# Fitting a nanobody to the strands and helix of a bacterial protein

How does a binder grip a surface where greasy and polar groups sit side by side? That was the problem posed by a site on the bacterial SCP orthologue domain-containing protein from Microbispora. One strand carried glutamate, glutamine, tyrosine, leucine and histidine in a row, with a helix nearby. Covering the nonpolar atoms of such a surface is usually favorable, but stripping water from its polar atoms has a price.

The target sequence: MYEQYLHGVPEAADTVRRWARTTARQHHPALADECERIIARLVADAVPRTPADGLIKVVIIPSLTGLRIEVGDPGDPVPSGAGSEWAEVSTLAASFGASRTAQGHRAWAELRKPTRAGGDVR

The starting nanobody: EVQLVESGGGLVQAGGSLRLSCVASGIISPNDALAWYRQPPGNERDWVATITPFATYYADSVKGRFTVSRDNAKNTLYLQMNSLEPEDTATYYCWDIRLDIWGQGTLVTVSS

Co-folded model of the target and the binder:
């Protein structure tokens, strides 16, 4: 399990990208681009709920079959839900969601490794 | 069993400088996010600065005057405080965010 913290600032989504790509590449290189894109969207969704002195917690959980991404923030337990941030997540993730927690709000996405490399098979 | 111990606080005149240290008594990960908070007399604990592997972050009230840094070889977090104002008077605490461990605090008093 890999975890990190960000403050609720406009740059947070861009700041997390390199960490997410590097972490994903260590376990599932084929998912590194998708992991980077998804975590940036989930963090961008969390920023409006997080004051500058507040914290966004990001977690990447590798498994044999893929990666799970979680993003928690201290804001309103009911997701504010801007459709654009979730549109790319819904395209790339095998599953995703959001829920209330005792500490605020948590969003998550699951990525599965592809069943074959490349896709040019004879 | 990790403990954090702050030091370097004291009495200083307005416009002066102090450097605070926070030493860990055990192993902390170089990837941990570490923060400084302060509690002015009779008030709640306020965020001051955070250092992560990504970046440093500062409260607006201290930006440009305070600098957070760390020395992983010494297990030490620093706060360099310049151009101190009486409003900076507080007990300063360090925090390992991942471990949720706080130090005991060190008192800074800025006199006019």
């Amino acid at each position: 399990m890999y975890e990190q913290y960000l403050h609720g600032v406009p740059e947070a989504a861009d700041t997390v990208r390199r960490w997410a790509r590097t972490t994903a590449r260590q376990h599932h290189p084929a998912l590194a681009d998708e992991c980077e894109r998804i975590i940036a969207r989930l963090v961008a969704d969390a920023v409006p709920r997080t004051p500058a002195d507040g914290l966004i917690k990001v977690v990447i959980i590798p498994s044999l079959t893929g990666l799970r991404i979680e993003v928690g923030d201290p804001g309103d337990p009911v997701p504010s839900g801007a459709g654009s941030e979730w549109a790319e997540v819904s395209t790339l993730a095998a599953s995703f969601g959001a829920s209330r927690t005792a500490q605020g709000h948590r969003a998550w996405a699951e990525l599965r490794k592809p069943t074959r490399a490349g896709g040019d098979v004879r | 069993e990790v403990q954090l111990v702050e030091s370097g606080g004291g009495l200083v005149q307005a416009g002066g400088s102090l450097r605070l240290s926070c030493v860990a008594s055990g192993i902390i990960s170089p990837n941990d996010a570490l923060a400084w908070y302060r509690q002015p007399p009779g008030n709640e604990r306020d965020w001051v600065a955070t250092i992560t592997p990504f970046a440093t972050y500062y409260a607006d009230s201290v930006k440009g005057r305070f600098t957070v840094s760390r020395d992983n070889a010494k297990n030490t977090l620093y706060l360099q405080m310049n151009s101190l104002e009486p409003e900076d008077t507080a007990t300063y605490y360090c925090w390992d965010i991942r471990l949720d461990i706080w130090g005991q605090g060190t008192l800074v008093t800025v006199s006019s």

All structures and outcomes here were computed, and none was checked by experiment. Residues are numbered sequentially along each chain, not by an antibody scheme.

In the starting model, the nanobody's CDR1 placed Ala33 against target Tyr5, while Asn31 made a backbone hydrogen bond to target Gln4. From CDR2, Thr50 hydrogen-bonded to target His7, Pro53 met Gln4, Phe54 spanned strand and helix, and Tyr57 lay against His7 and Val9. Framework Trp47 covered target His7, Ala52 and Asp53. From CDR3, Trp95 and Ile97 shared target Leu55, Ile97 also met Tyr5, and Arg98 rested on Glu3. Each mutant was made from, and compared with, the best design so far, called the parent.

## 1. W95L

The CDR3 substitution W95L left predicted affinity about where it had been. Tryptophan had rested against target Leu55, whereas the smaller leucine found no lasting partner. That contact therefore seemed dispensable, perhaps because binder Ile97 also reached Leu55. The starting design remained the parent.

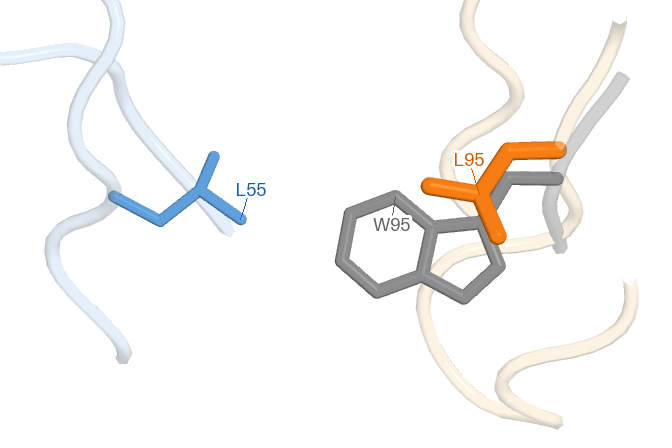
W95L beside target Leu55, with the old side chain in gray, the new one in orange and the target residue in blue. In every panel, a dashed line is a polar contact in that particular model; the text goes by what most predictions agree on, which may be fewer bonds.

## 2. Y57H/R98K

With Y57H/R98K, in CDR2 and CDR3, the nanobody was predicted to bind far more weakly. Tyr57 had touched target His7 and Val9, and Arg98 had touched target Glu3, but the mutant could not be placed reliably. Either the smaller ring or the altered cation could have been responsible, and neither was kept.

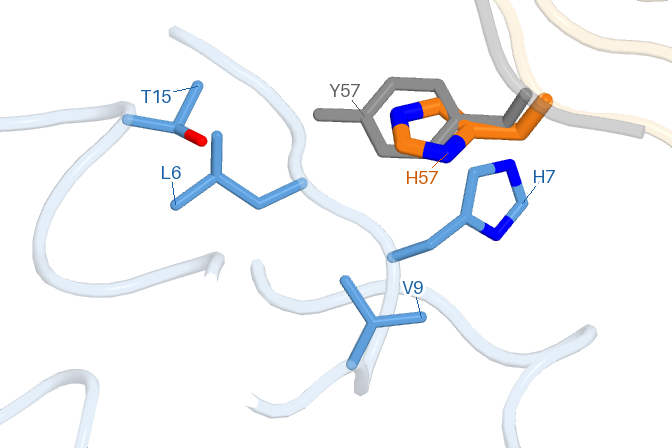
Y57H with target Leu6, His7, Val9 and Thr15.

## 3. T50S/Y57F

The CDR2 pair T50S/Y57F lowered predicted affinity and was dropped. Both original residues had contacted target His7, Thr50 with a hydrogen bond, and no dependable binding geometry emerged for the mutant. Only a methyl and a hydroxyl had been removed, but since they left together, the cost could not be assigned to either.

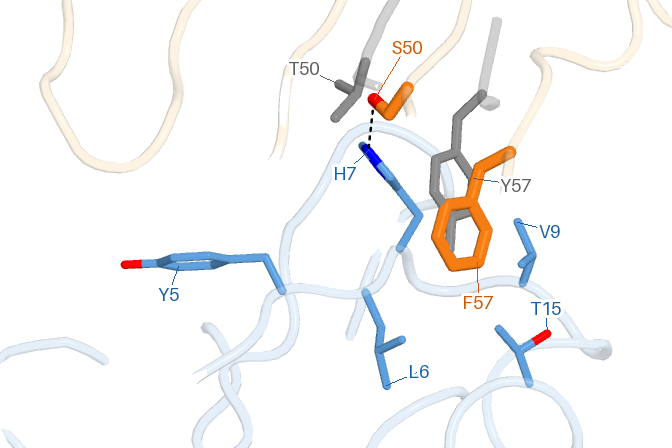
T50S/Y57F with target Tyr5, Leu6, His7, Val9 and Thr15.

## 4. R98N

After R98N in CDR3, the modelled interface improved. Arginine had leaned on target Glu3, while the shorter, neutral asparagine settled against target Tyr5. One might have expected a positive charge to be ideal beside a glutamate, yet a compact amide apparently suited this corner better. This mutant became the parent.

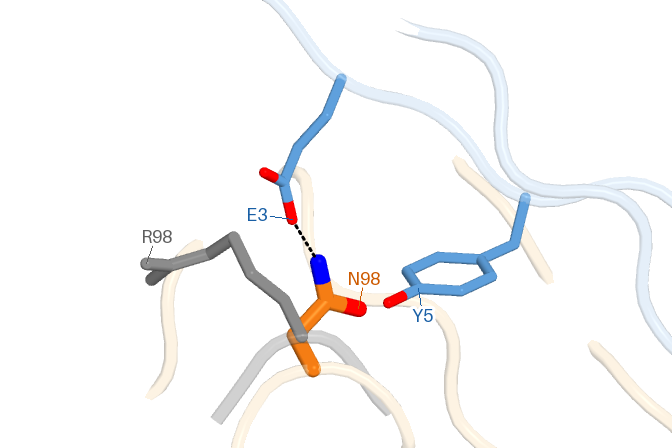
R98N with target Glu3 and Tyr5.

## 5. Y57K

Y57K in CDR2 decreased predicted affinity sharply. The tyrosine had offered a broad face to target His7 and Val9, and with lysine there was no trustworthy arrangement of the complex. A flexible, charged chain was probably a poor stand-in for a rigid phenol. The parent kept Tyr57.

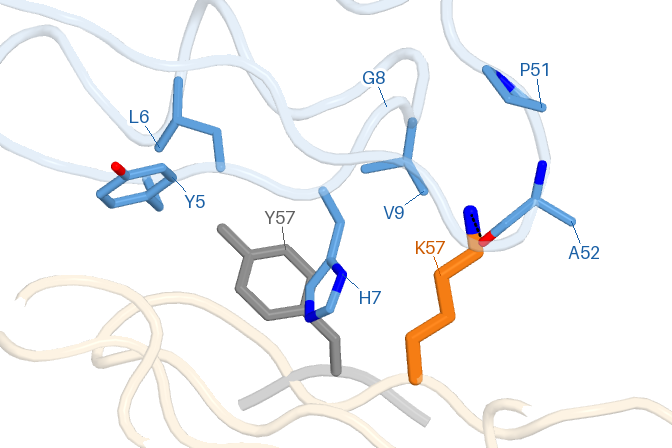
Y57K with target Tyr5 through Val9, Pro51 and Ala52.

## 6. T50I

The CDR2 mutant T50I was predicted to bind much more weakly and was set aside. Threonine had both pressed against target His7 and hydrogen-bonded to it. Isoleucine retains the branching but replaces the hydroxyl with an ethyl group. A lost hydrogen bond or added bulk was a plausible cause, although the mutant's placement was too uncertain to tell.

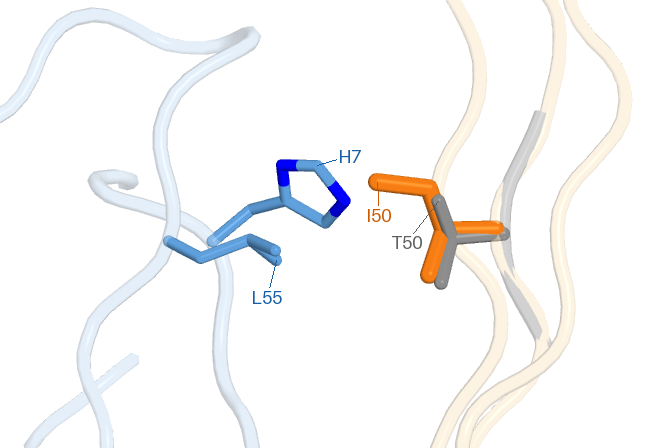
T50I laid onto the parent's pose, with target His7 and Leu55.

## 7. F54H

F54H, also in CDR2, made no clear difference to predicted affinity. In this parent the phenylalanine contacted target Gln4 and Trp19, and histidine retained only Gln4. A smaller, more polar ring thus seemed acceptable, even without steady contact with the helix tryptophan. With nothing gained, Phe54 stayed.

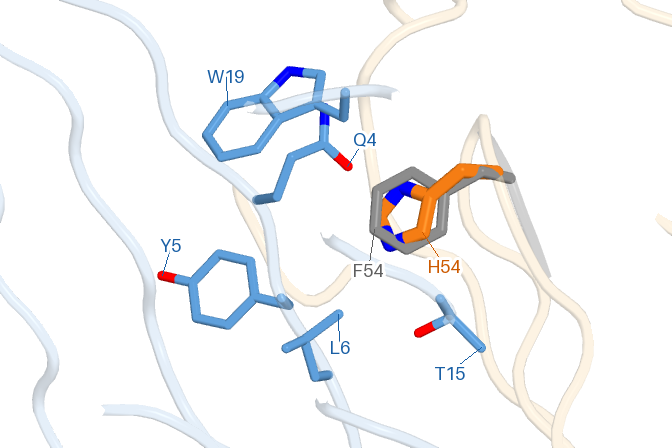
F54H with target Gln4, Tyr5, Leu6, Thr15 and Trp19.

## 8. N98F

With N98F in CDR3, the modelled interface deteriorated severely. Asparagine had sat against target Tyr5, so stacking a ring there might have sounded attractive, but the mutant found no convincing way to dock. The space may have been too tight or too polar for a phenyl group. Asn98 was retained.

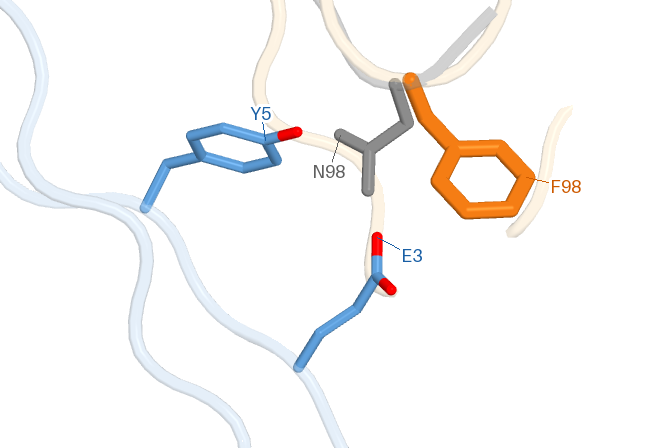
N98F superimposed on the parent's pose, with target Glu3 and Tyr5.

## 9. N31D/D32H

For the CDR1 pair N31D/D32H, predicted affinity was higher. Binder position 31 only grazed target Gln4, before and after, and position 32 had no persistent target contact in either form. In effect, a negative charge moved one place along the loop and an imidazole took its old position. The contacts did not explain the gain, and neither substitution could be credited alone. Both passed into the new parent.

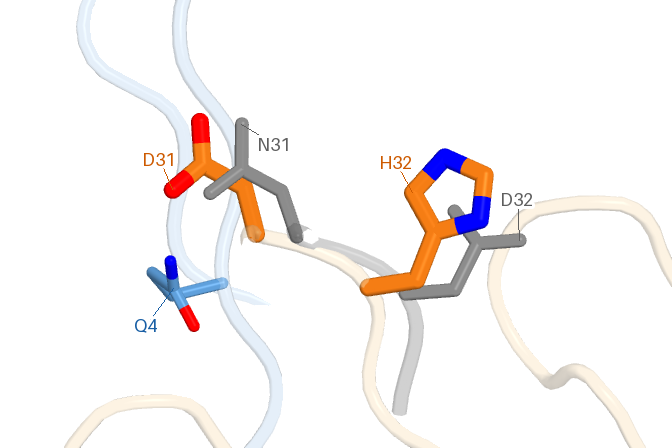
N31D/D32H with target Gln4.

## 10. I97V

The CDR3 mutant I97V was predicted to bind about as tightly as the parent. Valine, like isoleucine, nestled against target Tyr5 and Leu55. Both side chains are branched and nonpolar, and this patch apparently had little need of the extra carbon. The parent was unchanged.

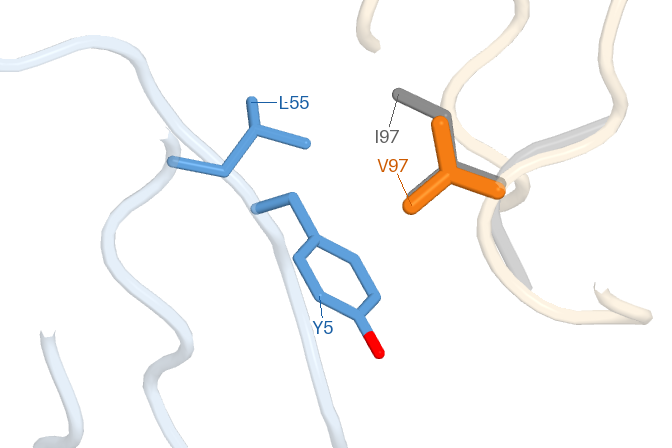
I97V with target Tyr5 and Leu55.

## 11. Y57Q/I97M

Y57Q/I97M, spanning CDR2 and CDR3, brought a large decrease in predicted affinity. In the parent, Tyr57 met target His7 and Val9, and Ile97 met target Tyr5 and Leu55; the mutant gave no reliable picture of either patch. Both replacements were more flexible than the originals. The Y57K result cast suspicion on losing the tyrosine, but methionine could have contributed too. Neither was carried forward.

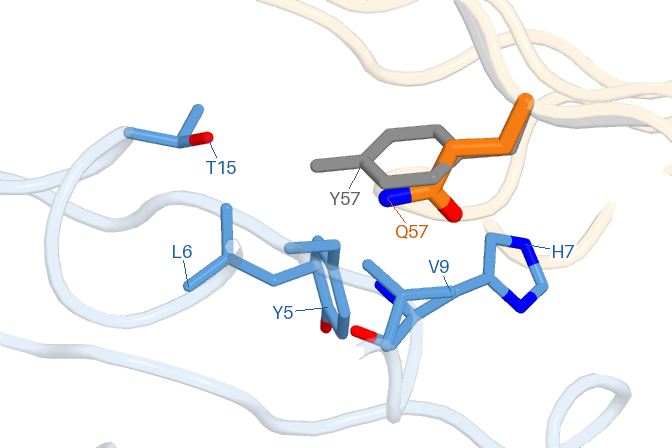
Y57Q laid onto the parent's pose, with target Tyr5, Leu6, His7, Val9 and Thr15.

## 12. N98R

N98R restored the original CDR3 residue, and predicted affinity decreased. In this parent, asparagine hydrogen-bonded to target Glu3 while touching target Tyr5. Arginine lay against Glu3 and formed a salt bridge with it, but gave up Tyr5. Why was a salt bridge not enough? Possibly it could not repay the lost packing and the cost of ordering and dehydrating a long, charged chain. Asn98 stayed.

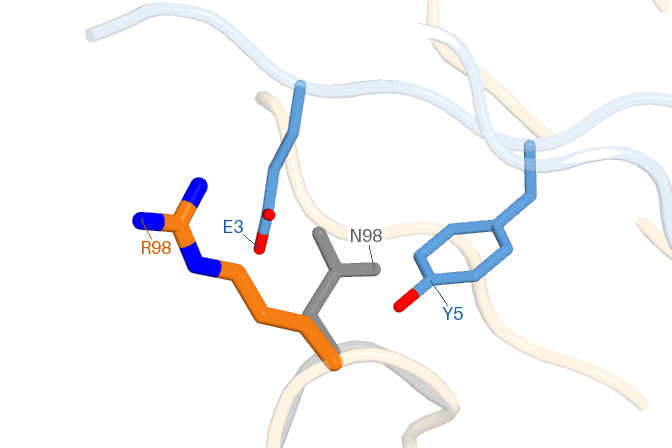
N98R with target Glu3 and Tyr5.

## 13. N98Y

With N98Y at the same position, predicted affinity was far lower. Asparagine's contacts with target Glu3 and Tyr5 gave way to a poorly defined complex. Tyrosine can donate a hydrogen bond, yet it fared much as phenylalanine had, which pointed to the bulky, rigid ring as the likely problem. The substitution was discarded.

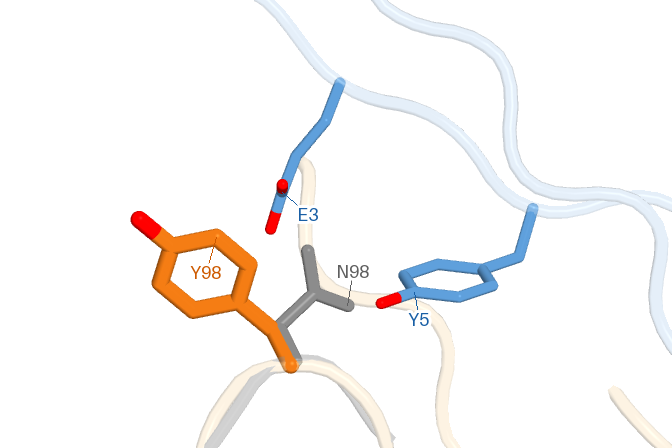
N98Y overlaid on the parent's pose, with target Glu3 and Tyr5.

## 14. F54D

F54D in CDR2 made the modelled interface deteriorate greatly. Here the parent's phenylalanine reached from target Gln4 and Leu6 on the strand to Thr15 and Trp19 on the helix, whereas the mutant had no credible placement. Since histidine had been tolerated, polarity alone was an unlikely cause. More probably, the site objected to losing a ring or to receiving a carboxylate. Phe54 remained.

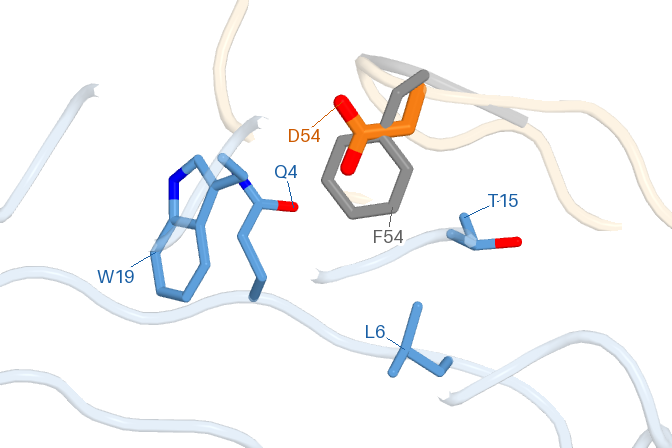
F54D laid onto the parent's pose, with target Gln4, Leu6, Thr15 and Trp19.

## 15. F54H/Y57L

The CDR2 double mutant F54H/Y57L was predicted to bind far more weakly and was not kept. Phe54 had bridged the target's strand and helix, and Tyr57 had covered target His7 and Val9, but their replacements could not be located with confidence. F54H alone had been neutral in an earlier parent, so leucine, with neither ring nor hydroxyl, was the likelier cause. A joint effect remained possible.

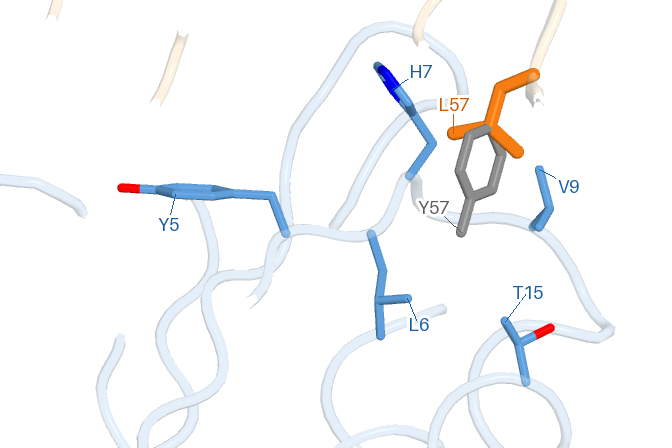
Y57L superimposed on the parent's pose, with target Tyr5, Leu6, His7, Val9 and Thr15.

## 16. P53V

P53V in CDR2 increased predicted affinity. Valine touched target Gln4 just as proline had, and the new contacts appeared at its neighbors. Binder Phe54 gained target Tyr5 and Val16, and binder Tyr57 gained target Leu6. Proline restricts the backbone, so replacing it may have let the loop seat both rings more fully. This mutant took over as the parent.

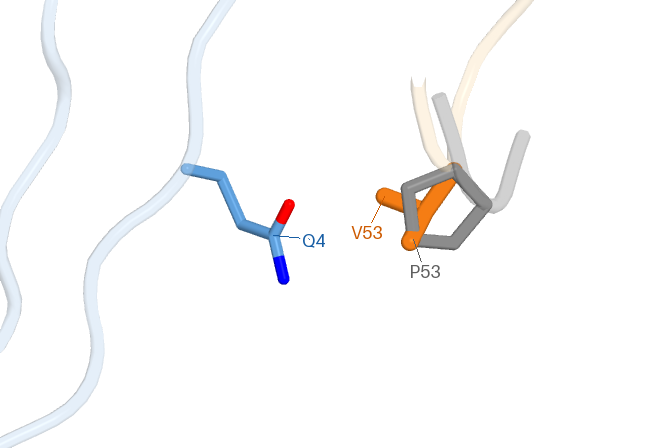
P53V with target Gln4.

## 17. Y57F

On its own, the CDR2 substitution Y57F gave much lower predicted affinity. Phenylalanine still met target Leu6, His7 and Val9. Elsewhere, binder Ala55 picked up target Thr15, and binder Phe54 lost target Tyr5. Those modest shifts did not readily explain so large a loss. The hydroxyl appeared to matter, although no hydrogen bond from it to the target was seen. The parent kept its tyrosine.

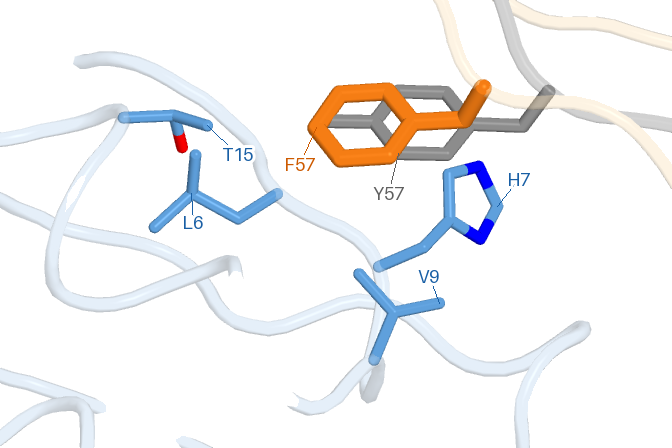
Y57F with target Leu6, His7, Val9 and Thr15.

## 18. T52V

After T52V in CDR2, predicted affinity fell steeply. Threonine had only brushed target Tyr5, and valine brushed Gln4 and Tyr5. Binder Asp31 gained a backbone hydrogen bond to target Gln4, while binder Phe54 again lost target Tyr5. Because valine is nearly threonine's shape, the hydroxyl may have helped organize the loop, though the contacts did not establish this. Thr52 was retained.

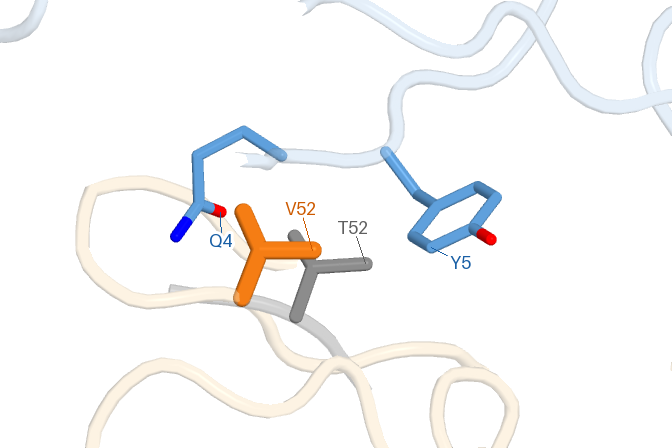
T52V with target Gln4 and Tyr5.

## 19. I97V

I97V, now made in the parent carrying Val53, left the modelled interface about as good as before. Either CDR3 side chain contacted target Tyr5 and Leu55. Seeing the same result in two backgrounds strengthened the inference that this patch accepted both branched residues. Ile97 stayed in place.

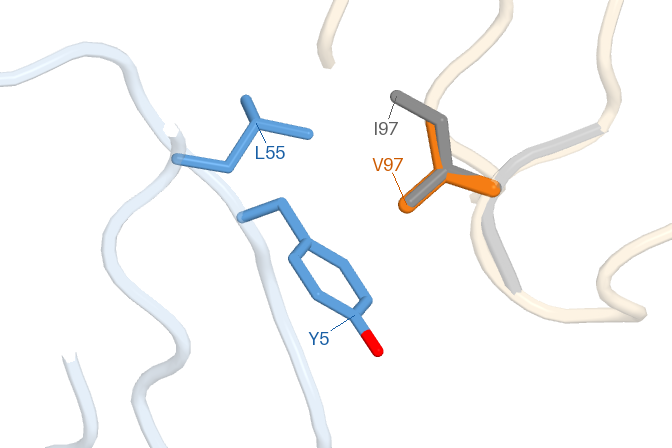
I97V beside target Tyr5 and Leu55.

## What this target wants from a binder

The best design was mutant 16, which carried N31D/D32H/P53V/R98N relative to the start. It was predicted to bind far more tightly than the starting nanobody, although confidence in its modelled interface was only moderate.

Its sequence: EVQLVESGGGLVQAGGSLRLSCVASGIISPDHALAWYRQPPGNERDWVATITVFATYYADSVKGRFTVSRDNAKNTLYLQMNSLEPEDTATYYCWDINLDIWGQGTLVTVSS

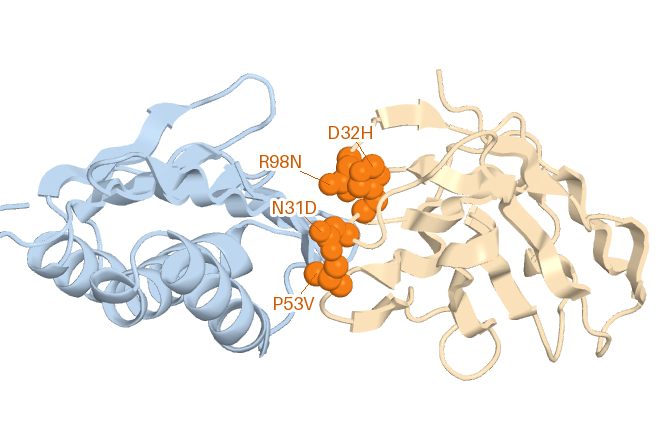
The whole final complex, with the target in pale blue, the binder in pale orange and the side chains changed by N31D/D32H/P53V/R98N as orange spheres.

The predictions favored a binder that followed the target strand from Glu3 to His7, with CDR2 carrying much of the interface. Binder position 57 called for tyrosine, against target Leu6, His7 and Val9: every mutant that replaced it lost predicted affinity, even with phenylalanine. Position 54 favored a ring between strand and helix, with histidine tolerated in an earlier parent. Threonine was preferred at 50, where it hydrogen-bonded to target His7, and at 52, despite scant direct contact. At 53, valine was favored over proline.

In CDR3, the models favored compact, neutral asparagine at 98, beside target Tyr5, and either isoleucine or valine at 97, over target Tyr5 and Leu55. Position 95 accepted leucine in place of tryptophan. In CDR1, Asp31 and His32 were favored as a pair, for reasons that stayed unclear. Binder Ala33 and Trp47 contacted the target but were never varied.

The predictions argued against aspartate at binder position 54, against aromatic rings at 98, and against choosing arginine there merely for its salt bridge. They also warned against trading the hydroxyl-bearing residues at 50, 52 and 57 for nonpolar look-alikes.